# Reading side-chain swaps in a minibinder

The target is a plasmid stabilization protein from Nostocales.

Target sequence: MKYRVIILPVAKADMKTAAKWIRQNDSSEKAKAWVSEINKAIVTLSTFPARCALAPISDTFEEEIRQLLYGQGRGIYRILFTIQDETVVVLRVLHSARDIDSEF

Starting binder sequence: MKKLLKDFEKFYKRVKKSGGKDFLKEFKKFIKEEAKDDPEFAKALYERVKKFLKKYGPKLAYMAAALVLAKLILKQQ

This is the structural model for those sequences.
């Protein structure tokens, strides 16, 4: 079964902020690669999205919020999403360490 | 669906410009417009986000607002 994947505007903004940070702190080439790879990771949620564990924040909400981890080392991002009927809704894309205590 | 996503984007951008100060004001505008056909549903969604903002602060309130958007997307299908 294949799920429709929708990326919310706030999650798209998260991805732009992350890409900007990578461009400024690493390179334009790595930022472009990151964008390409995280979009590929998000696309994988179209199949068997329930394979992803519940995010810790899920305990605070009535809805099940799942996370897909992308990256390695200090560059790990959490792709937070929910499954509603046959649709995966990507809610946020947060850096594991950098975004825990930071912005709106 | 295009209007819904655009209206949410406007809400999000306006709240970010204000540093979070206009969160409830802007969310109320958003939910009243996008759920105007079901005022009781709109009120319930607004109150949920208001509770999250009051209890947990802006970080979780944004997540609660995103979940509201997800529900509205499914209702339009």
């Amino acid at each position: 079964m294949k799920y429709r994947v929708i990326i919310l505007p706030v999650a798209k903004a998260d991805m732009k902020t992350a890409a900007k940070w990578i461009r400024q702190n690493d390179s334009s080439e790595k930022a472009k690669a990151w964008v390409s790879e995280i979009n590929k990771a998000i696309v994988t949620l179209s199949t068997f999205p329930a394979r992803c564990a519940l995010a810790p924040i899920s305990d605070t909400f009535e809805e099940e919020i799942r996370q897909l981890l992308y990256g390695q080392g200090r560059g790990i991002y959490r792709i937070l999403f929910t499954i509603q009927d046959e649709t995966v809704v990507v809610l946020r894309v947060l850096h594991s360490a950098r975004d825990i205590d930071s912005e709106f | 669906m295009k209007k819904l996503l655009k209206d949410f984007e406007k809400f999000y951008k306006r709240v970010k410009k204000s540093g979070g100060k206009d969160f409830l004001k802007e969310f109320k505008k958003f939910i009243k417009e996008e759920a105007k056909d079901d005022p009781e549903f709109a009120k319930a969604l607004y109150e949920r986000v208001k509770k999250f903002l009051k209890k947990y602060g802006p970080k979780l309130a944004y997540m609660a607002a995103a979940l509201v958007l997800a529900k509205l997307i499914l209702k339009q299908q």

Every structure and every effect on binding described here comes from computation, and none has been measured.

## Helix 4 and the target's strands

Problem: What does p.Ala70Asp + p.Lys71Leu, in binder helix 4, do to the starting design?

Solution: The candidate is predicted to bind far worse, so the start remains the running best. Binder Ala70 originally rests on target Val89, and binder Lys71 forms a salt bridge with target Glu63. The candidate cannot be placed reliably, but pressing a charge against valine is a plausible cost.

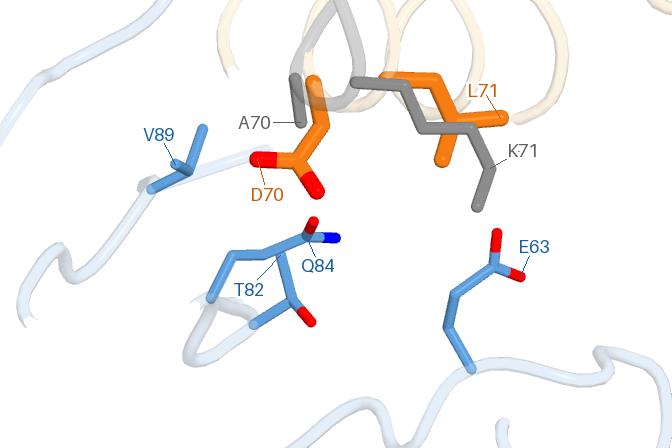
The swaps p.Ala70Asp + p.Lys71Leu are laid onto the earlier pose near target Glu63 and Val89, with old side chains gray, new ones orange and target residues blue. Throughout, dashed lines are the polar contacts of just the one model drawn; the text counts only contacts that most of the models share.

Problem: Can leucine stand in for methionine on helix 4, as p.Met63Leu?

Solution: Predicted binding is about the same, and methionine stays. Leucine keeps target Phe61, Ile65 and Leu91 but misses target Leu80 and Arg92. A shorter hydrophobic side chain apparently covers enough of this patch.

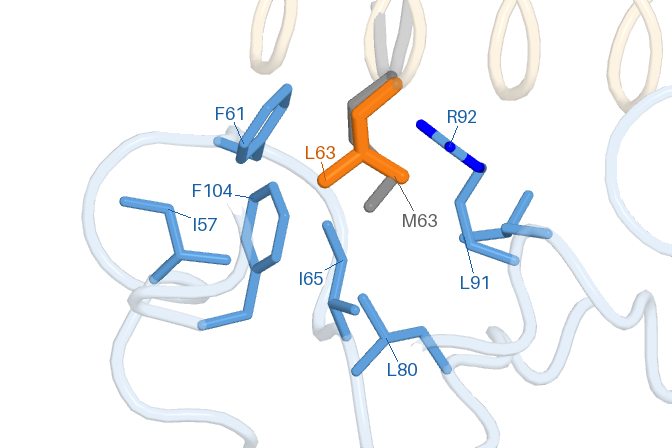
Here p.Met63Leu is shown among target Phe61, Ile65, Leu80, Leu91 and Arg92.

Problem: What about p.Met63Arg at the same position?

Solution: This candidate is predicted to bind far worse and is dropped. No dependable pose emerges, probably because the largely nonpolar patch that holds methionine cannot compensate a buried charge.

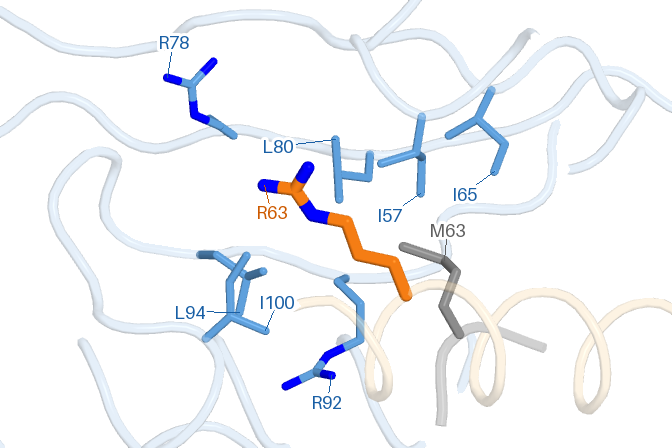
The swap p.Met63Arg appears with target Ile65, Arg78, Leu80 and Arg92.

Problem: How does p.Arg48Glu + p.Leu74Lys, spanning helices 3 and 4, fare?

Solution: Worse binding is predicted, and neither swap is kept. Beforehand, binder Arg48 pairs with target Glu63 and binder Leu74 lies against target Gln84. The new contacts are uncertain, though two facing glutamates could repel.

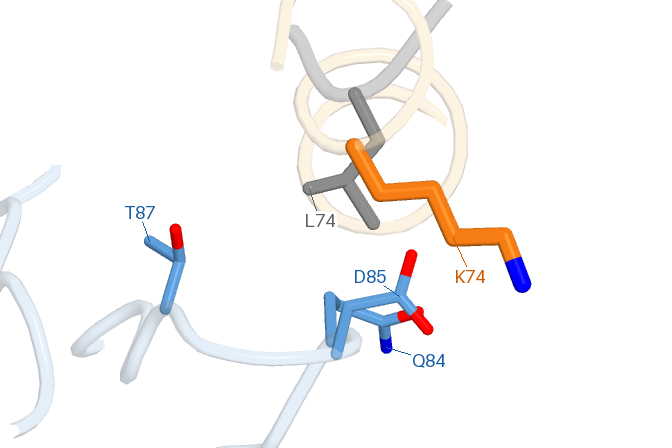
This view shows p.Leu74Lys beside target Gln84, Asp85 and Thr87.

Problem: What follows from two branched replacements in helix 4, p.Ala66Ile + p.Leu74Val?

Solution: The candidate is predicted to bind far better and becomes the running best. Binder Ile66 packs against target Val10 and Leu91, which alanine only grazes, while binder Val74 keeps target Gln84 and adds Thr87. Elsewhere, binder Val15 and Phe23 reach target Phe104, while helix 1 lets go of target Pro9 and Val10. Neither swap can be credited alone.

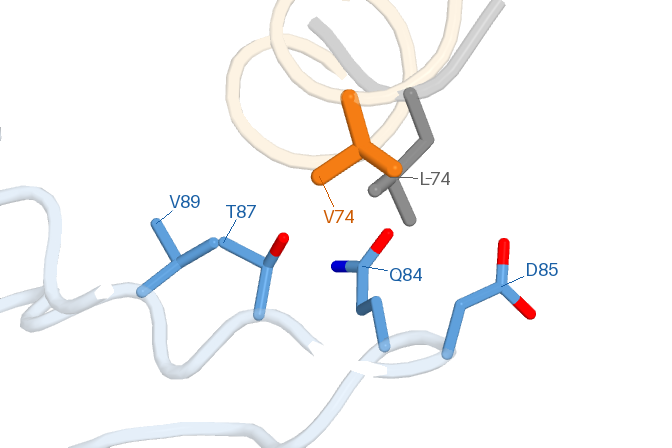
The swap p.Leu74Val is drawn with target Gln84, Asp85, Thr87 and Val89.

Problem: How do polar side chains in helices 3 and 4, p.Phe52Thr + p.Val74Gln, compare?

Solution: The prediction hardly moves, so the running best stands. Binder Thr52 gives up phenylalanine's packing on target Thr60 and Phe61, while binder Gln74 retains target Gln84 and hydrogen-bonds to Asp85. The salt bridge from binder Lys71 also disappears. These changes may offset each other, or each may matter little.

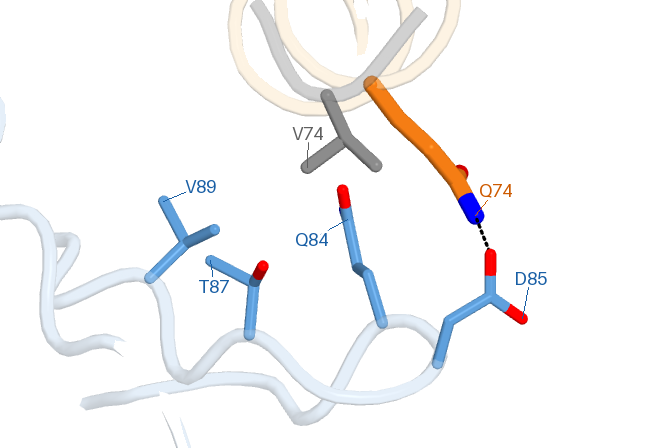
Target Gln84 and Asp85 are shown around p.Val74Gln.

Problem: Does moving a side-chain branch, with p.Ile66Leu, make a difference?

Solution: Leucine is predicted to bind better and is carried forward. It keeps target Val10 and trades target Leu91 for Arg92, while binder Leu67 gains target Thr82. Leucine's greater preference for helices may contribute.

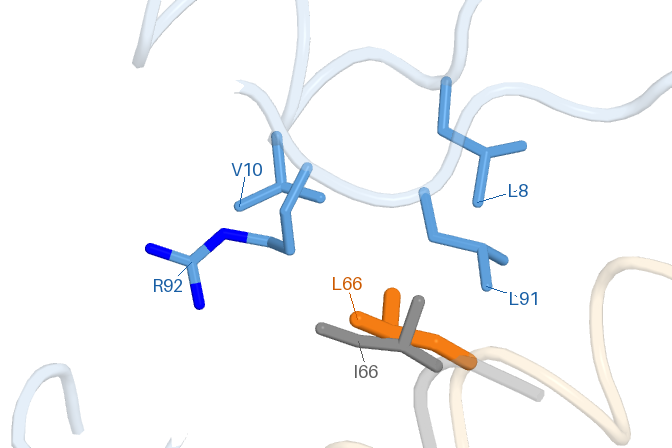
The swap p.Ile66Leu sits among target Leu8, Val10, Leu91 and Arg92.

## The target's loops and the neighboring sheet

Problem: What happens when p.Tyr62Met + p.Leu69Val makes two helix 4 side chains smaller?

Solution: Better binding is predicted, giving a new running best. Binder Met62 packs on target Phe104 as tyrosine does, whereas binder Val69 loses steady contact with target Leu8. Helix 1 regains target Pro9 and Val10, and binder Lys16 reaches target Phe104. Together, the smaller residues may let that helix settle closer.

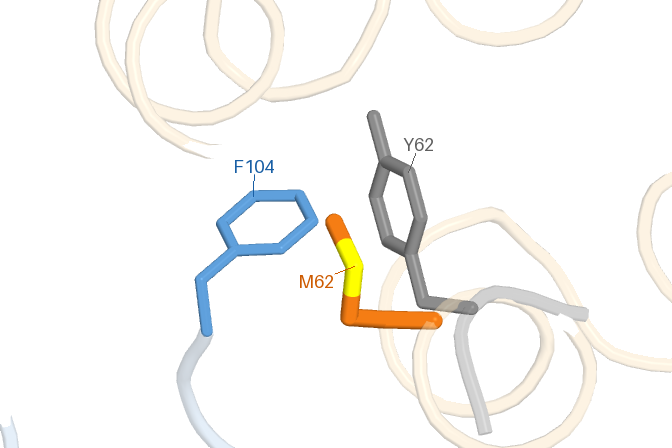
The swap p.Tyr62Met is pictured with target Phe104.

Problem: How does p.Arg48His + p.Phe52Asp in helix 3 turn out?

Solution: It is predicted to bind worse and is set aside. Binder His48 touches target Glu62 but lacks arginine's salt bridge to Glu63, and binder Asp52 scarcely reaches target Phe61. Making helix 3 more negative beside this acidic loop is a likely cost.

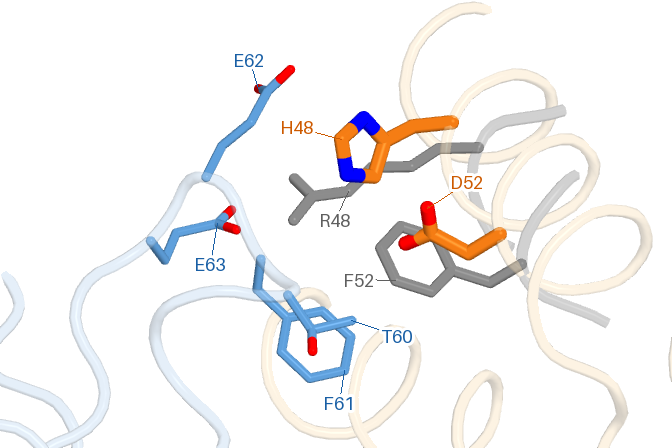
Both p.Arg48His + p.Phe52Asp appear with target Phe61, Glu62 and Glu63.

Problem: What does p.Pro58Ser + p.Leu60Glu do near the start of helix 4?

Solution: Predicted binding stays level, and the pair is not adopted. Binder Ser58 preserves contact with target Phe104, but binder Glu60 only brushes target Ile57 and Phe61, where leucine packs. A new hydrogen bond from binder Lys59 to the backbone of target Ile100 may compensate.

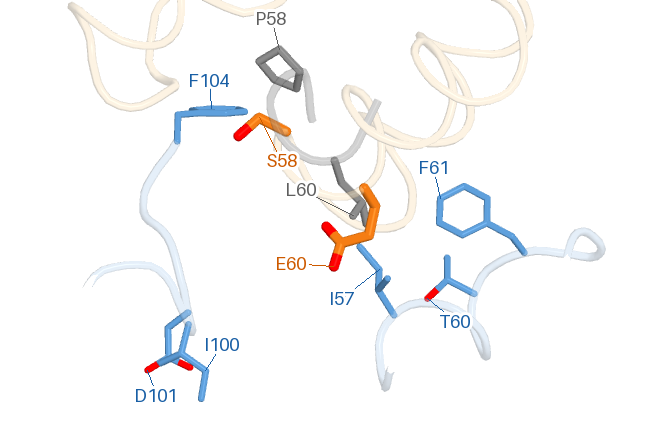
The view covers p.Pro58Ser + p.Leu60Glu and target Ile57, Phe61, Ile100 and Phe104.

Problem: And p.Ala64Val + p.Leu67Arg, midway along helix 4?

Solution: Far worse binding is predicted, leaving the running best unchanged. Binder Val64 gains packing on target Phe61, and binder Arg67 makes a salt bridge with target Glu63 and a hydrogen bond to Thr82. However, leucine's contacts with target Phe61, Ile65 and Leu91 vanish. The new polar bonds seem not to repay the lost hydrophobic burial.

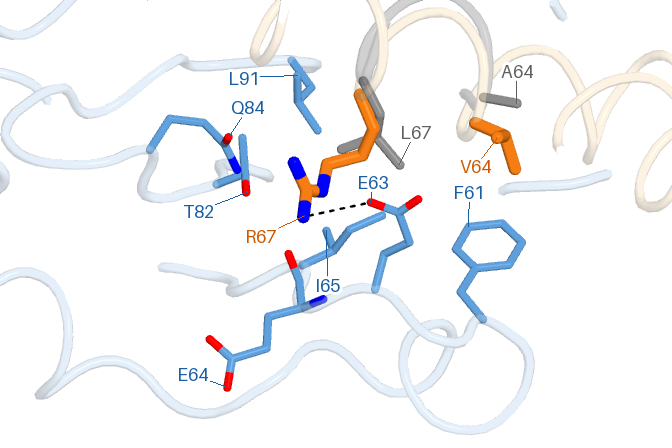
Target Phe61, Glu63, Ile65, Thr82 and Leu91 surround p.Ala64Val + p.Leu67Arg.

Problem: What comes of p.Ala70Gly + p.Ile73Pro, farther along that helix?

Solution: The candidate is predicted to bind far worse and is discarded. In the running best, binder Ala70 meets target Val89 and binder Ile73 lightly touches target Ile6 and Leu8. There is no trustworthy new pose, but flexible glycine and proline, which lacks a backbone hydrogen-bond donor, could both disrupt the helix.

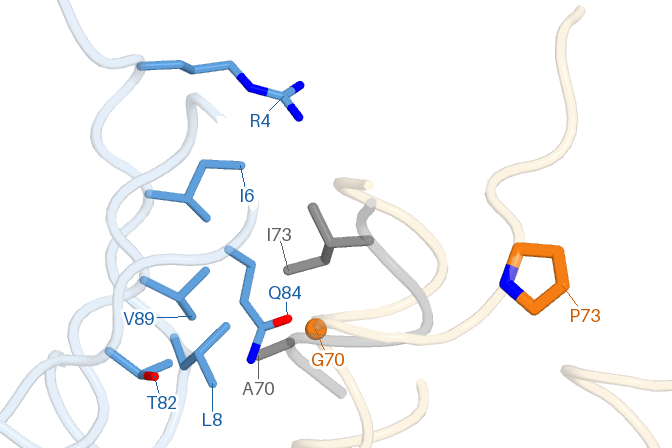
The swaps p.Ala70Gly + p.Ile73Pro are overlaid on the earlier pose by target Ile6, Leu8 and Val89.

Problem: Does the choice of positive side chain in helix 3 matter, as in p.Arg48Lys?

Solution: The two are predicted to bind about equally, and arginine remains. Lysine keeps the salt bridge to target Glu63 and adds one to Glu62, suggesting that charge matters more here than shape.

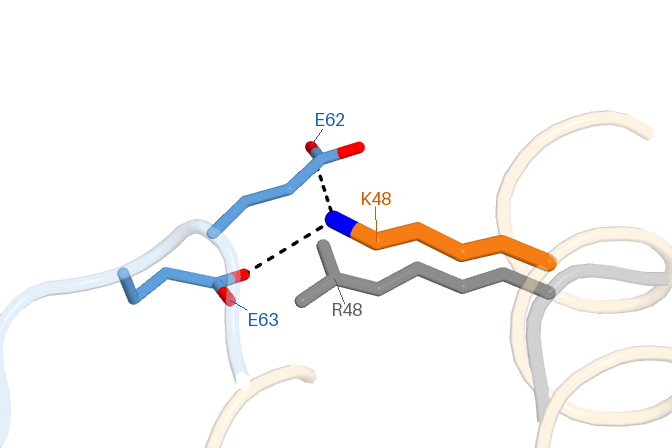
The swap p.Arg48Lys is shown with target Glu62 and Glu63.

## Around the central hydrophobic patch

Problem: What is the effect of p.Phe52Thr + p.Leu66Ala, in helices 3 and 4?

Solution: This candidate is predicted to bind better and takes over as the running best. Binder Thr52 mostly releases target Phe61, while binder Ala66 meets target Leu91 instead of Val10 and Arg92. Binder Phe8, Tyr12 and Lys59 gain target Pro9, Ala13 and the Ile100 backbone, respectively, although binder Lys71 loses its salt bridge. The local contacts do not explain the gain, which may reflect how the whole binder sits.

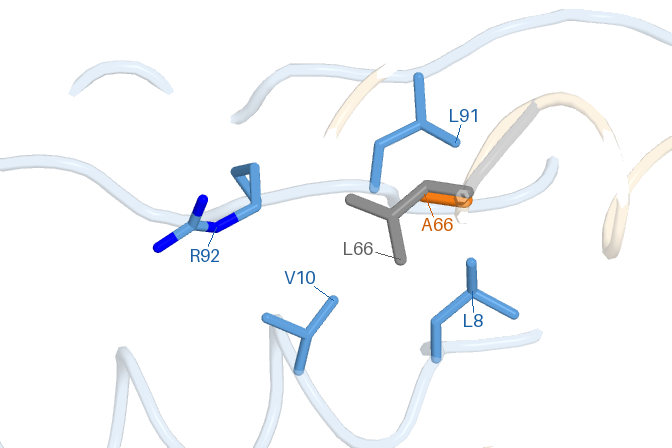
Target Leu8, Val10, Leu91 and Arg92 frame p.Leu66Ala.

Problem: How does p.Tyr12Leu + p.Lys59Arg, in helices 1 and 4, compare?

Solution: Little change in binding is predicted, and neither swap is retained. Binder Leu12 keeps target Val10 and exchanges Ala13 for Pro9. Binder Arg59 loses lysine's hydrogen bond to target Ser102 but preserves those to the backbone of target Ile100 and Glu103, so it seems to fill a similar role.

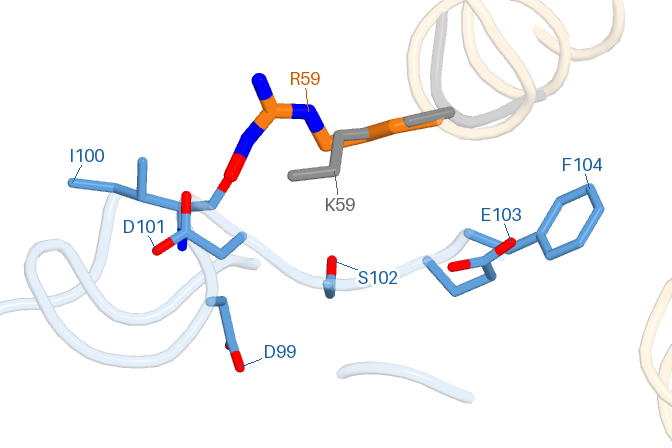
The swap p.Lys59Arg appears alongside target Ile100, Ser102 and Glu103.

Problem: What does shortening a helix 4 side chain with p.Leu60Val do?

Solution: Modelled binding is much the same, so leucine stays. Valine holds target Phe61 but loses Ile57, a contact that appears dispensable.

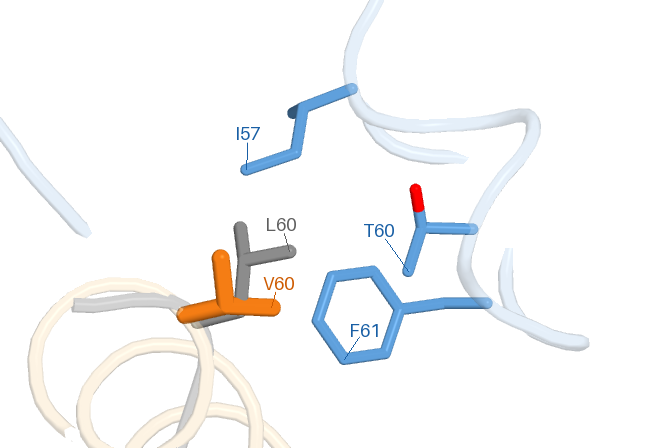
Here p.Leu60Val is drawn near target Ile57, Thr60 and Phe61.

Problem: What results from p.Glu9Leu + p.Val74Asn, in helices 1 and 4?

Solution: The candidate is predicted to bind about as well, and the running best holds. Binder Leu9 lies on target Pro9 just as glutamate does, while binder Asn74 keeps target Gln84 and loses Asp85. Both sites seem to accept polar or nonpolar side chains.

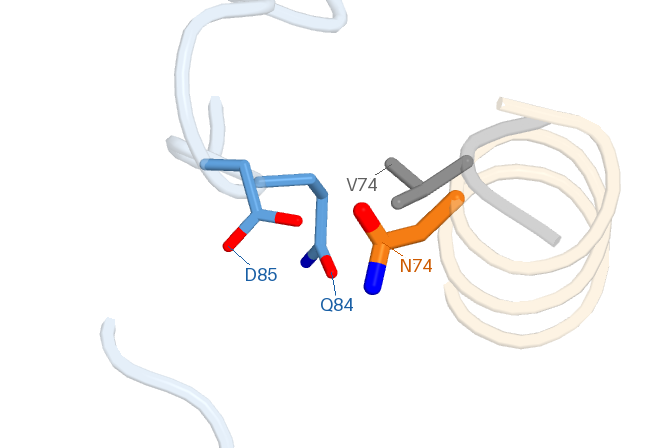
The swap p.Val74Asn is seen with target Gln84 and Asp85.

## The whole interface

The overall best carries p.Phe52Thr + p.Tyr62Met + p.Leu69Val + p.Leu74Val, with binder position 66 back at alanine. It is predicted to bind far better than the start, with a confidently modelled interface.

Final binder sequence: MKKLLKDFEKFYKRVKKSGGKDFLKEFKKFIKEEAKDDPEFAKALYERVKKTLKKYGPKLAMMAAALVVAKLIVKQQ

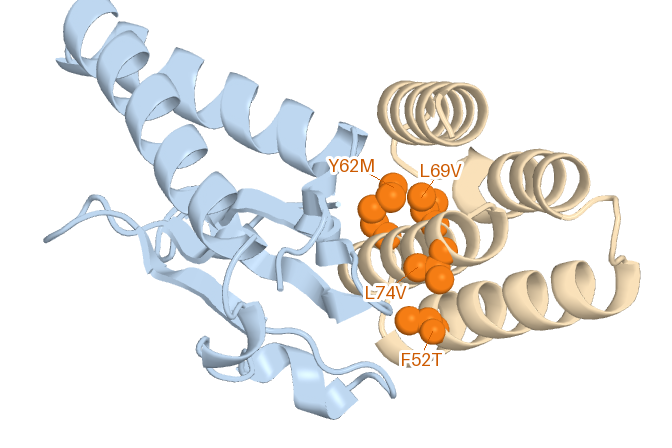
The final complex shows the target in pale blue and the binder in pale orange, with side chains that differ from the start as orange spheres.

The predictions favor an intact helix 4 with a hydrophobic face: methionine or leucine at binder position 63 and leucine at 67 over target Phe61, Ile65 and Leu91, plus binder Ala70 against target Val89. Around these, they favor arginine or lysine at binder position 48 facing target Glu63, and either residue at binder position 59 bonding to the backbone of the target's tail. Binder Met62 covers target Phe104, while helix 1 covers target Pro9 and Val10.

Binder positions 52, 60 and 74 allow more variety, and the preferred size of the nonpolar residue at 66 seems to depend on its neighbors. The predictions disfavor arginine at binder position 63 and, on the evidence of paired swaps, charges at 67 or 70, a more acidic helix 3, and glycine or proline late in helix 4.